# Mutating a minibinder against RecX

The target is regulatory protein RecX from Chitinophagia, possibly a single domain of it.

Target sequence: MKKIKLGKEQAIQRIRHFCAYQERAQQEVRDRLYELGMTKSEVEEILSDLISDTFLNEERFAIQFAGGHFKIKQWGRLKIQYALQQKRVSPVNIKKALKSINDSEYRKVMEALATKKWSTLKGERGLSRMAKTQSFLHQRGFEPALMQSFLQQLHKGK

Starting binder: SFFDDEDYELEQRLYQLLKKYKGDEDLRKIIRSYIQDDVDKEDFANKLIKFLKSKDPGIDSEKYKEILFELLDEDDEFEDFLISLLQ

Predicted starting complex, target first:
């Protein structure tokens, strides 16, 4: 809900500051400019200028988002992809962002999470234990195909 | 999330303070504990405000706590900002 309509120059100053503190998706910037009272024409003009002046870069945003959510929140690629789609990031830049995650590190994190979850299910029947562990990883966004060999390894080692 | 001019200035000051101290190990520990679900929103807010007051004793703890809760409840972009501080 809008409270105050700003002049164009005031809105530009606020939106530049908004972009300077953190990488932003283009849709976030559009939404904020509409909240500041800009028209569609003004929003698109200001957005174009922000991109031209490198205040906004969708690839840079997507890569930083993916890296942070993988490293800090331990999200798998499927969950990162979904979140970037909700932020209206283009498929090309989503693909670049997911590729920027180191595959070896990704597998290590996935296996560590699987092992930890597996250990909390001591006493479960083996197939149920595998299914619950796989579901936990899938809810965190890890690809089921990547985890099957490791889950079978855990099952055999009981 | 809509703010009047006072709320906007307080929000901006909060972002400025967090960015100013992003290298501080105590701040990083507080943020990480929240992002990794080790503490809840209220514990996080209390620890964060206490940290900020230790660095800037003149802050209005109650107003900053109100702004912080609003950001944590309604603004998933604020969580993204917190993650960015740890990178």
């Amino acid at each position: 809900m809008k409270k105050i309509k700003l002049g164009k120059e005031q809105a530009i100053q606020r939106i530049r500051h908004f972009c300077a503190y953190q990488e932003r998706a283009q849709q976030e910037v559009r939404d904020r400019l509409y909240e500041l009272g800009m028209t569609k024409s003004e929003v698109e003009e200001i957005l174009s200028d922000l991109i031209s002046d490198t205040f906004l870069n969708e690839e840079r945003f997507a890569i930083q988002f993916a890296g942070g959510h993988f490293k800090i929140k331990q999200w798998g690629r499927l969950k990162i992809q979904y979140a970037l789609q909700q932020k209206r990031v283009s498929p090309v830049n989503i693909k670049k962002a997911l590729k920027s995650i180191n595959d070896s590190e990704y597998r290590k994190v996935m296996e560590a999470l699987a092992t930890k979850k597996w250990s909390t299910l001591k006493g479960e029947r083996g197939l149920s234990r595998m299914a619950k562990t796989q579901s936990f990883l899938h809810q965190r966004g890890f690809e089921p195909a990547l985890m099957q060999s490791f889950l079978q390894q855990l099952h055999k080692g009981k | 999330s809509f703010f009047d001019d006072e709320d906007y200035e307080l929000e901006q000051r909060l972002y400025q303070l967090l960015k100013k101290y992003k290298g501080d190990e105590d701040l990083r520990k507080i943020i990480r504990s929240y992002i990794q679900d080790d503490v809840d929103k209220e514990d996080f807010a209390n620890k964060l405000i206490k940290f900020l007051k230790s660095k800037d004793p003149g802050i209005d703890s109650e107003k900053y706590k109100e702004i912080l809760f609003e950001l944590l409840d309604e603004d998933d972009e604020f969580e993204d900002f917190l993650i960015s501080l740890l990178q």

All structures and outcomes here are computed predictions, and none has been checked by measurement.

## Round 1: Tyr8→Phe, Glu79→Asp, Phe81→Leu

In the binder, Tyr8 rests against target Arg14, Glu79 forms a salt bridge with target Lys73, and Phe81 touches target Gln22. Together, the mutations give a large predicted loss, and the starting binder remains the parent sequence. The model cannot place the variant reliably, so no contacts explain the result.

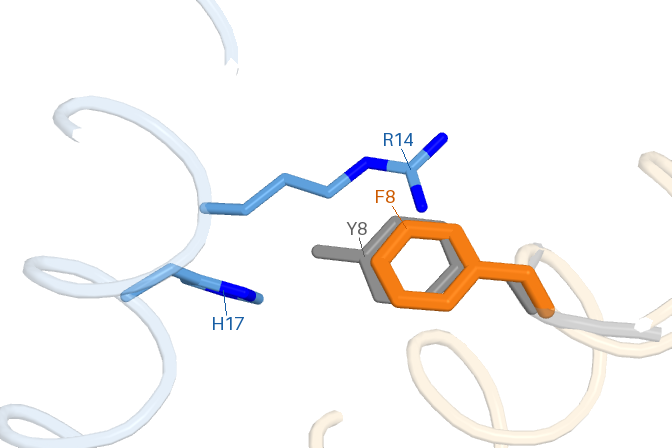
Tyr8→Phe, overlaid on the earlier pose near Arg14 and His17, with the old side chain gray, the new one orange and target residues blue. Each close-up shows one of several predicted models, with close polar atoms joined by dashes; the description keeps to bonds found in a majority of the models.

## Round 2: Asp5→Phe, Gln12→Leu

Both positions lie in the binder's first helix, where Asp5 pairs with target Arg14 and Gln12 grazes target His17 and Tyr21. The predicted effect is strongly negative, and both mutations are dropped. No dependable pose emerges. Losing the salt bridge is a plausible cause, but Leu12 may also contribute.

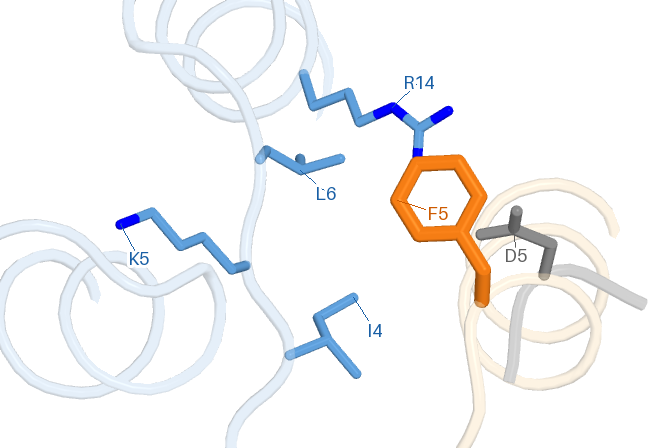
Asp5→Phe with target Ile4, Lys5, Leu6 and Arg14.

## Round 3: Asp76→Glu, Gln87→Lys

The binder's loop residue Asp76 has no stable contact, while its terminal Gln87 hydrogen-bonds to the backbone of target Gln64 and lies against Gly68. The calculation heavily disfavors the pair, leaving the parent sequence unchanged. The variant's placement is too uncertain to show why.

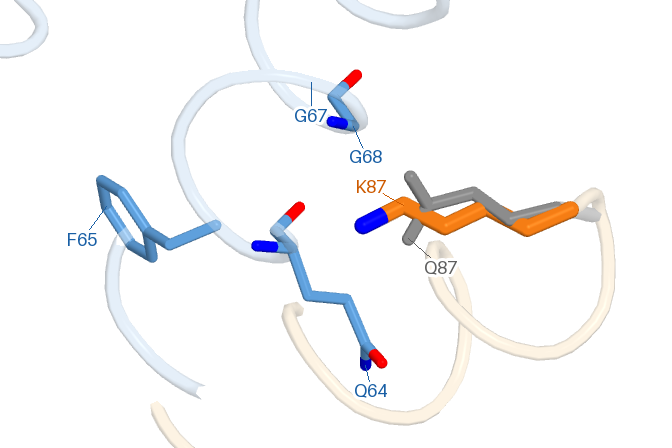
Gln87→Lys, overlaid on the earlier pose beside target Gln64, Phe65, Gly67 and Gly68.

## Round 4: Phe2→Leu, Phe81→Leu

Binder Phe2 leans on target Lys2, and binder Phe81 on target Gln22. These mutations are predicted to be tolerated, without benefit, and are not kept. Leu2 finds no lasting partner, while Leu81 still touches Gln22 and adds a hydrogen bond through its backbone. Leu81 alone therefore seems unlikely to explain round 1.

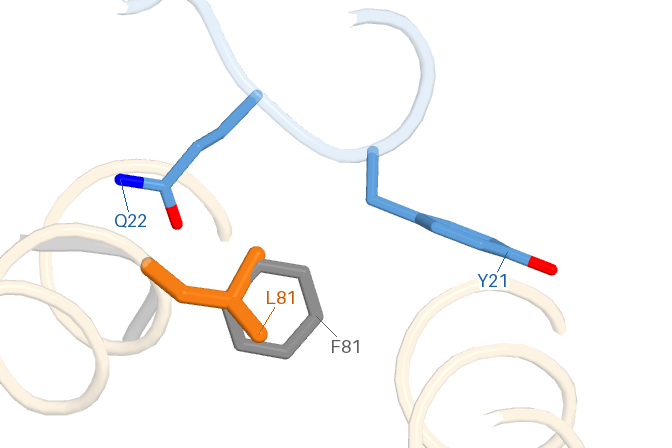
Phe81→Leu near target Tyr21 and Gln22.

## Round 5: Glu77→Gln

Glu77, in the binder's fifth helix, hydrogen-bonds through its backbone to target Gln22 and presses against target Glu28, another negative residue. The predicted effect is positive, and the variant becomes the parent sequence. Gln77 keeps both contacts and adds a hydrogen bond to target Arg24. The amide probably relieves charge repulsion while preserving the side chain's reach and ability to hydrogen-bond.

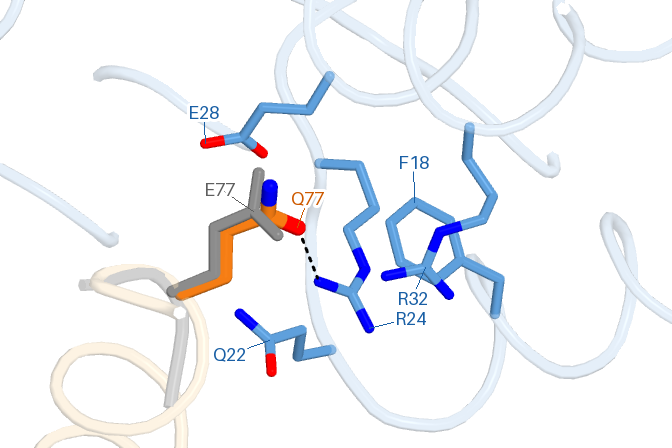
Glu77→Gln among target Phe18, Gln22, Arg24, Glu28 and Arg32.

## Round 6: Ile31→Met, Asp37→Glu, Gln87→Met

Ile31 and Asp37, in the binder's second helix, make no persistent target contact. Binder Gln87 meets the target at Gly68 and the Gln64 backbone. The result is a predicted gain, and all three mutations carry forward.

Met87 trades the hydrogen bond for packing across target Gly67, Gly68, Lys71 and Ile72. Glycines leave a helix surface open, which may suit a flexible nonpolar side chain. Met31 and Glu37 stay out of contact, while binder Phe2 and Ile35 slip away from target Lys2 and Ile72, respectively. Met87 is the likeliest contributor, though it is not tested alone.

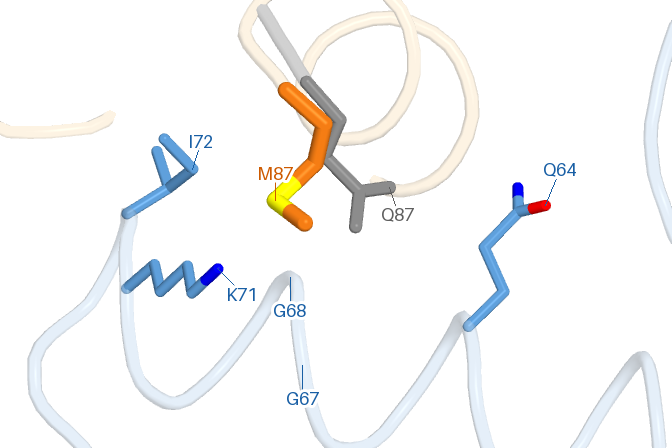
Gln87→Met with target Gln64, Gly67, Gly68, Lys71 and Ile72.

## Round 7: Phe2→Ile, Gln77→Phe, Met87→Gln

Binder Phe2 now only brushes target Lys2. Binder Gln77 hydrogen-bonds to target Gln22 and Arg24, and Met87 covers the target's glycine patch. The combination is predicted to be damaging and is set aside.

Phe77 touches target Glu28 but loses the hydrogen bonds, and Gln87 reaches only Gly68. These losses seem to outweigh new contacts from binder Ile2 to target Glu35, binder Phe3 to target Met1 and Arg14, and binder Glu70 to target Met1.

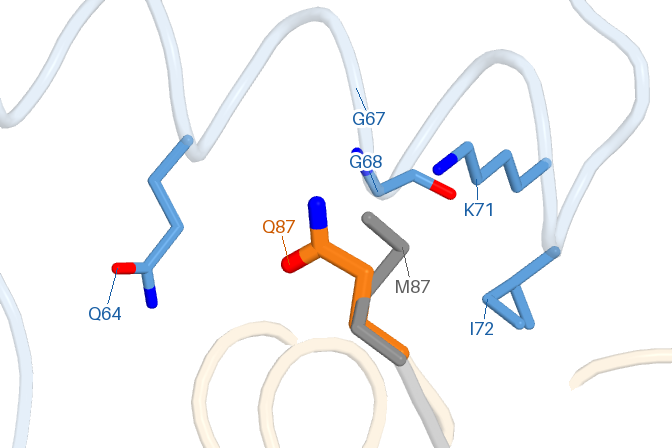
Met87→Gln with target Gln64, Gly67, Gly68, Lys71 and Ile72.

## Round 8: Tyr8→Arg

The ring of binder Tyr8 lies against target Arg14. Replacing it brings a predicted loss, so tyrosine stays. Arg8 still packs there and forms a salt bridge with target Glu35, but it also sits near the positive charges of target Arg14 and Arg32. That repulsion may cost more than the bridge returns.

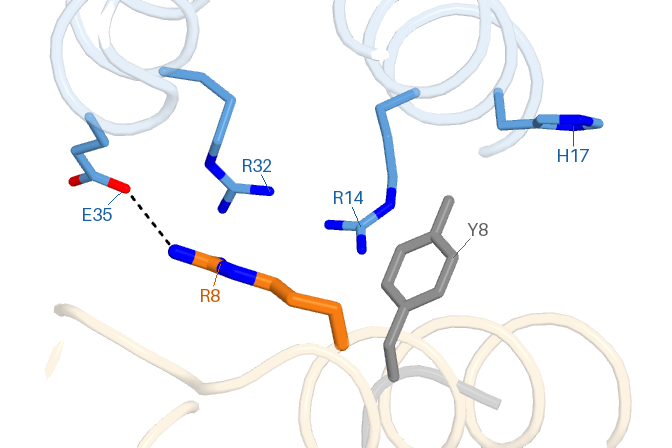
Tyr8→Arg among target Arg14, His17, Arg32 and Glu35.

## Round 9: Gln77→Lys

Binder Gln77 sits against target Glu28 and hydrogen-bonds to Gln22 and Arg24. Lysine is disfavored by the calculation and is not adopted. It touches Glu28 without forming a salt bridge, and the hydrogen bonds disappear. Binder Asp80 moves away from the like-charged Glu28, but that apparently does not compensate.

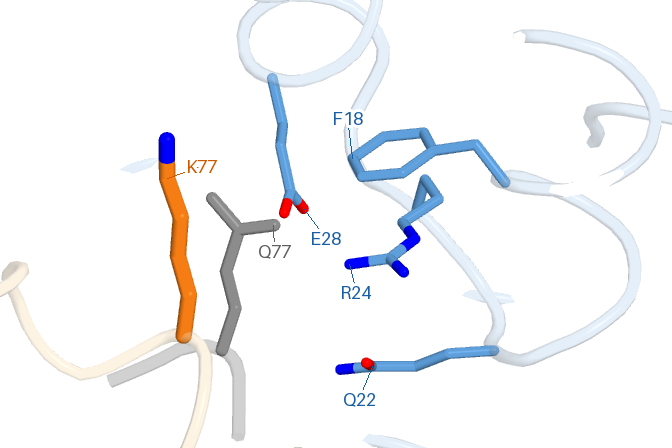
Gln77→Lys near target Phe18, Gln22, Arg24 and Glu28.

## Round 10: Gln77→Lys, Glu79→Ser

Gln77 links the binder to target Gln22 and Arg24, and nearby Glu79 pairs with target Lys73. The predicted effect is negative, and the parent sequence stands. Lys77 now lies close to the positive target Arg32, while Ser79 scarcely reaches Lys73. Since Lys77 alone already gives a predicted loss, the cost of removing the salt bridge is unclear.

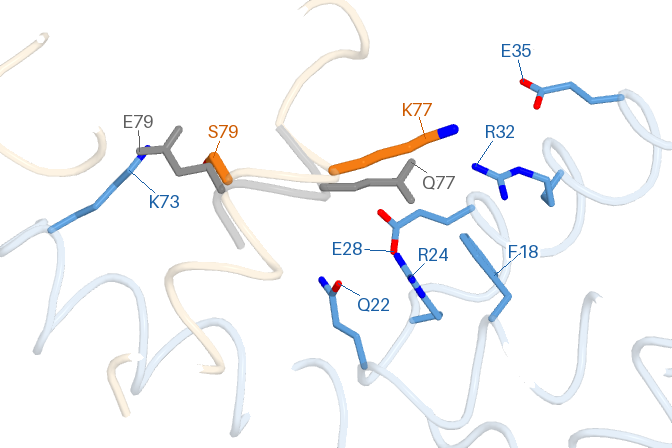
Gln77→Lys and Glu79→Ser with target Phe18, Gln22, Arg24, Glu28, Arg32, Glu35 and Lys73.

## Round 11: Tyr15→Gly

Tyr15, in the binder's first helix, packs against target Tyr21. The calculation is essentially indifferent to this mutation, and the parent sequence keeps tyrosine. Gly15 makes little contact, while binder Lys19 gains a hydrogen bond to the Tyr21 backbone. Either the ring contributes little or the new bond offsets its removal.

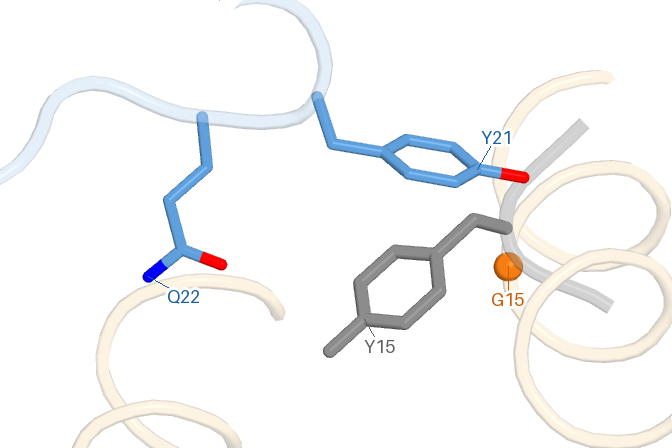
Tyr15→Gly near target Tyr21 and Gln22.

## Round 12: Gln36→Glu, Glu79→Arg

Binder Gln36 touches target Ile72 and hydrogen-bonds to its backbone, and binder Glu79 pairs with target Lys73. A large predicted loss follows, and neither mutation is kept. There is no trustworthy pose to inspect. Chemically, either could be responsible: glutamate cannot donate a hydrogen bond as glutamine does, and Arg79 would face another positive charge.

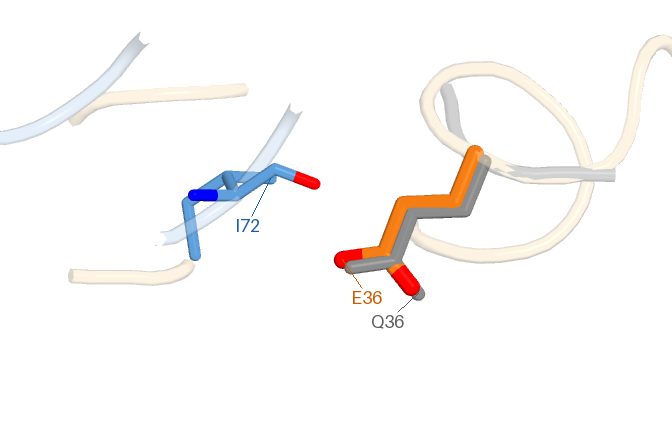
Gln36→Glu, overlaid on the earlier pose beside target Ile72.

## Round 13: Ile35→Met, Gln77→Ser, Met87→Glu

Binder Ile35 rests on target Lys73, Gln77 bonds to target Gln22 and Arg24, and Met87 spans the glycine patch. This set is predicted to be severely damaging and is discarded.

Met35 shifts to target Ile72. Ser77 keeps the backbone bond to Gln22 but misses Arg24 and Glu28, and binder Phe81 also leaves Gln22. Glu87 contacts only target Gly68, with a hydrogen bond to its backbone. Reduced contact at several sites probably adds up.

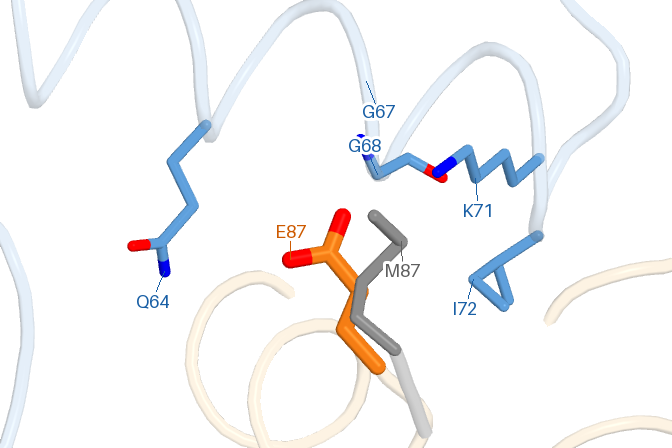
Met87→Glu with target Gln64, Gly67, Gly68, Lys71 and Ile72.

## Round 14: Tyr8→Trp, Tyr15→Val, Lys19→Phe

Along the binder's first helix, Tyr8 touches target Arg14, while Tyr15 and Lys19 touch target Tyr21. The predicted effect is neutral, so the parent sequence is retained. Trp8 packs against Arg14 and target His17, and Val15 and Phe19 both stay on Tyr21. This face appears to accept varied side chains without rewarding added hydrophobicity.

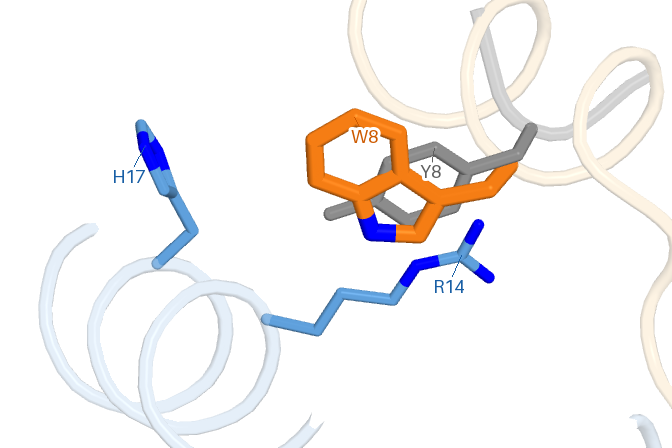
Tyr8→Trp beside target Arg14 and His17.

## Round 15: Gln77→Tyr

Binder Gln77 contacts target Gln22, Arg24 and Glu28. The calculation disfavors tyrosine here, and glutamine remains. Tyr77 stays against Glu28 and hydrogen-bonds to target Asp31, while binder Asp80 moves away from Glu28. However, the bonds to Gln22 and Arg24 are gone, and the new one seems a poor substitute.

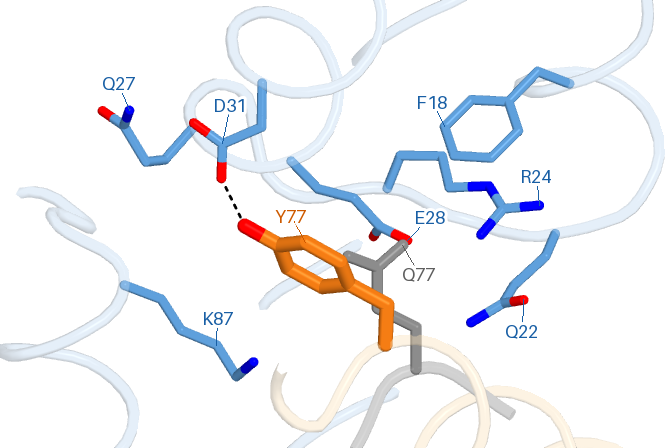
Gln77→Tyr with target Phe18, Gln22, Arg24, Gln27, Glu28, Asp31 and Lys87.

## Round 16: Phe2→Val, Ile35→Val

Binder Phe2 makes only glancing contact with target Lys2, and binder Ile35 leans on target Lys73. The pair is predicted to be advantageous, and both mutations enter the parent sequence.

Val2 settles against target Ile4, Glu35 and Leu36, and the backbone of binder Phe3 hydrogen-bonds to target Arg14. Val35 keeps its packing and adds a hydrogen bond from its backbone to Lys73. Smaller side chains may let both backbones approach the target, although their contributions cannot be separated.

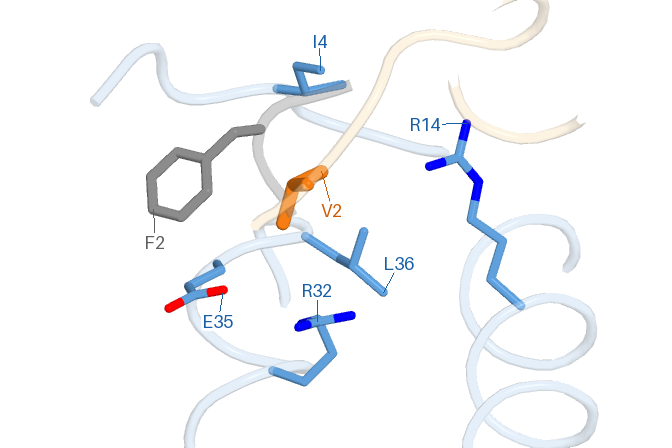
Phe2→Val, with the old binder overlaid on the new pose, near target Ile4, Arg14, Arg32, Glu35 and Leu36.

## What the predictions favor against RecX

The best design overall comes from round 16 and shows a large predicted gain over the start, with a confidently modelled interface. It carries Phe2→Val, Ile31→Met, Ile35→Val, Asp37→Glu, Glu77→Gln and Gln87→Met.

Final binder: SVFDDEDYELEQRLYQLLKKYKGDEDLRKIMRSYVQEDVDKEDFANKLIKFLKSKDPGIDSEKYKEILFELLDEDDQFEDFLISLLM

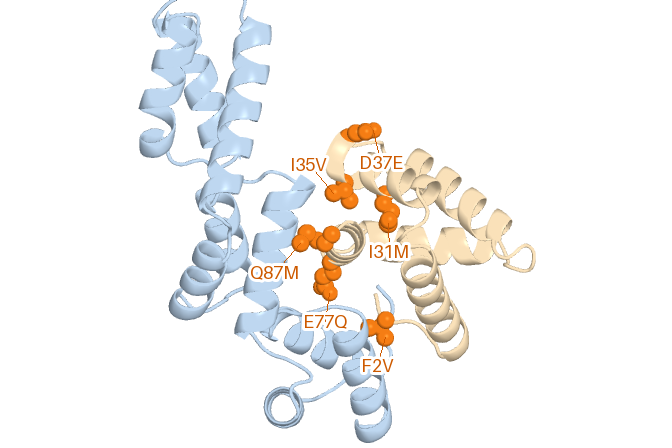
The final complex, with the target pale blue, the binder pale orange and side chains that differ from the start as orange spheres.

The clearest predicted preference is for a neutral amide at binder position 77, able to lie against target Glu28 and hydrogen-bond to Arg24. Glutamate, lysine and tyrosine each do less well there.

The predictions also favor nonpolar packing around target Gly68 and Ile72, supplied by binder Ile83, Leu86 and Met87, with Gln36 bonding to the Ile72 backbone. Valines at binder positions 2 and 35 are favored as a pair. An aromatic ring at position 8 suits target Arg14, while positions 15, 19 and 81 appear more forgiving.

Acidic binder residues meet the target's positive charges in the final model: Asp5 with Arg14, Glu74 with Arg32, Glu79 with Lys73, and Asp76 and Asp80 with Lys87. Asp80 also hydrogen-bonds to target His69. None of these is mutated alone, and Asp76 and Asp80 remain close to the like-charged target Glu28.

The predictions argue against positive side chains at binder positions 8 and 77, and against giving up the hydrogen bonds of Gln77. More tentatively, since the evidence comes from combined mutations, they discourage charge at position 87 and replacing Asp5, Gln36 or Glu79.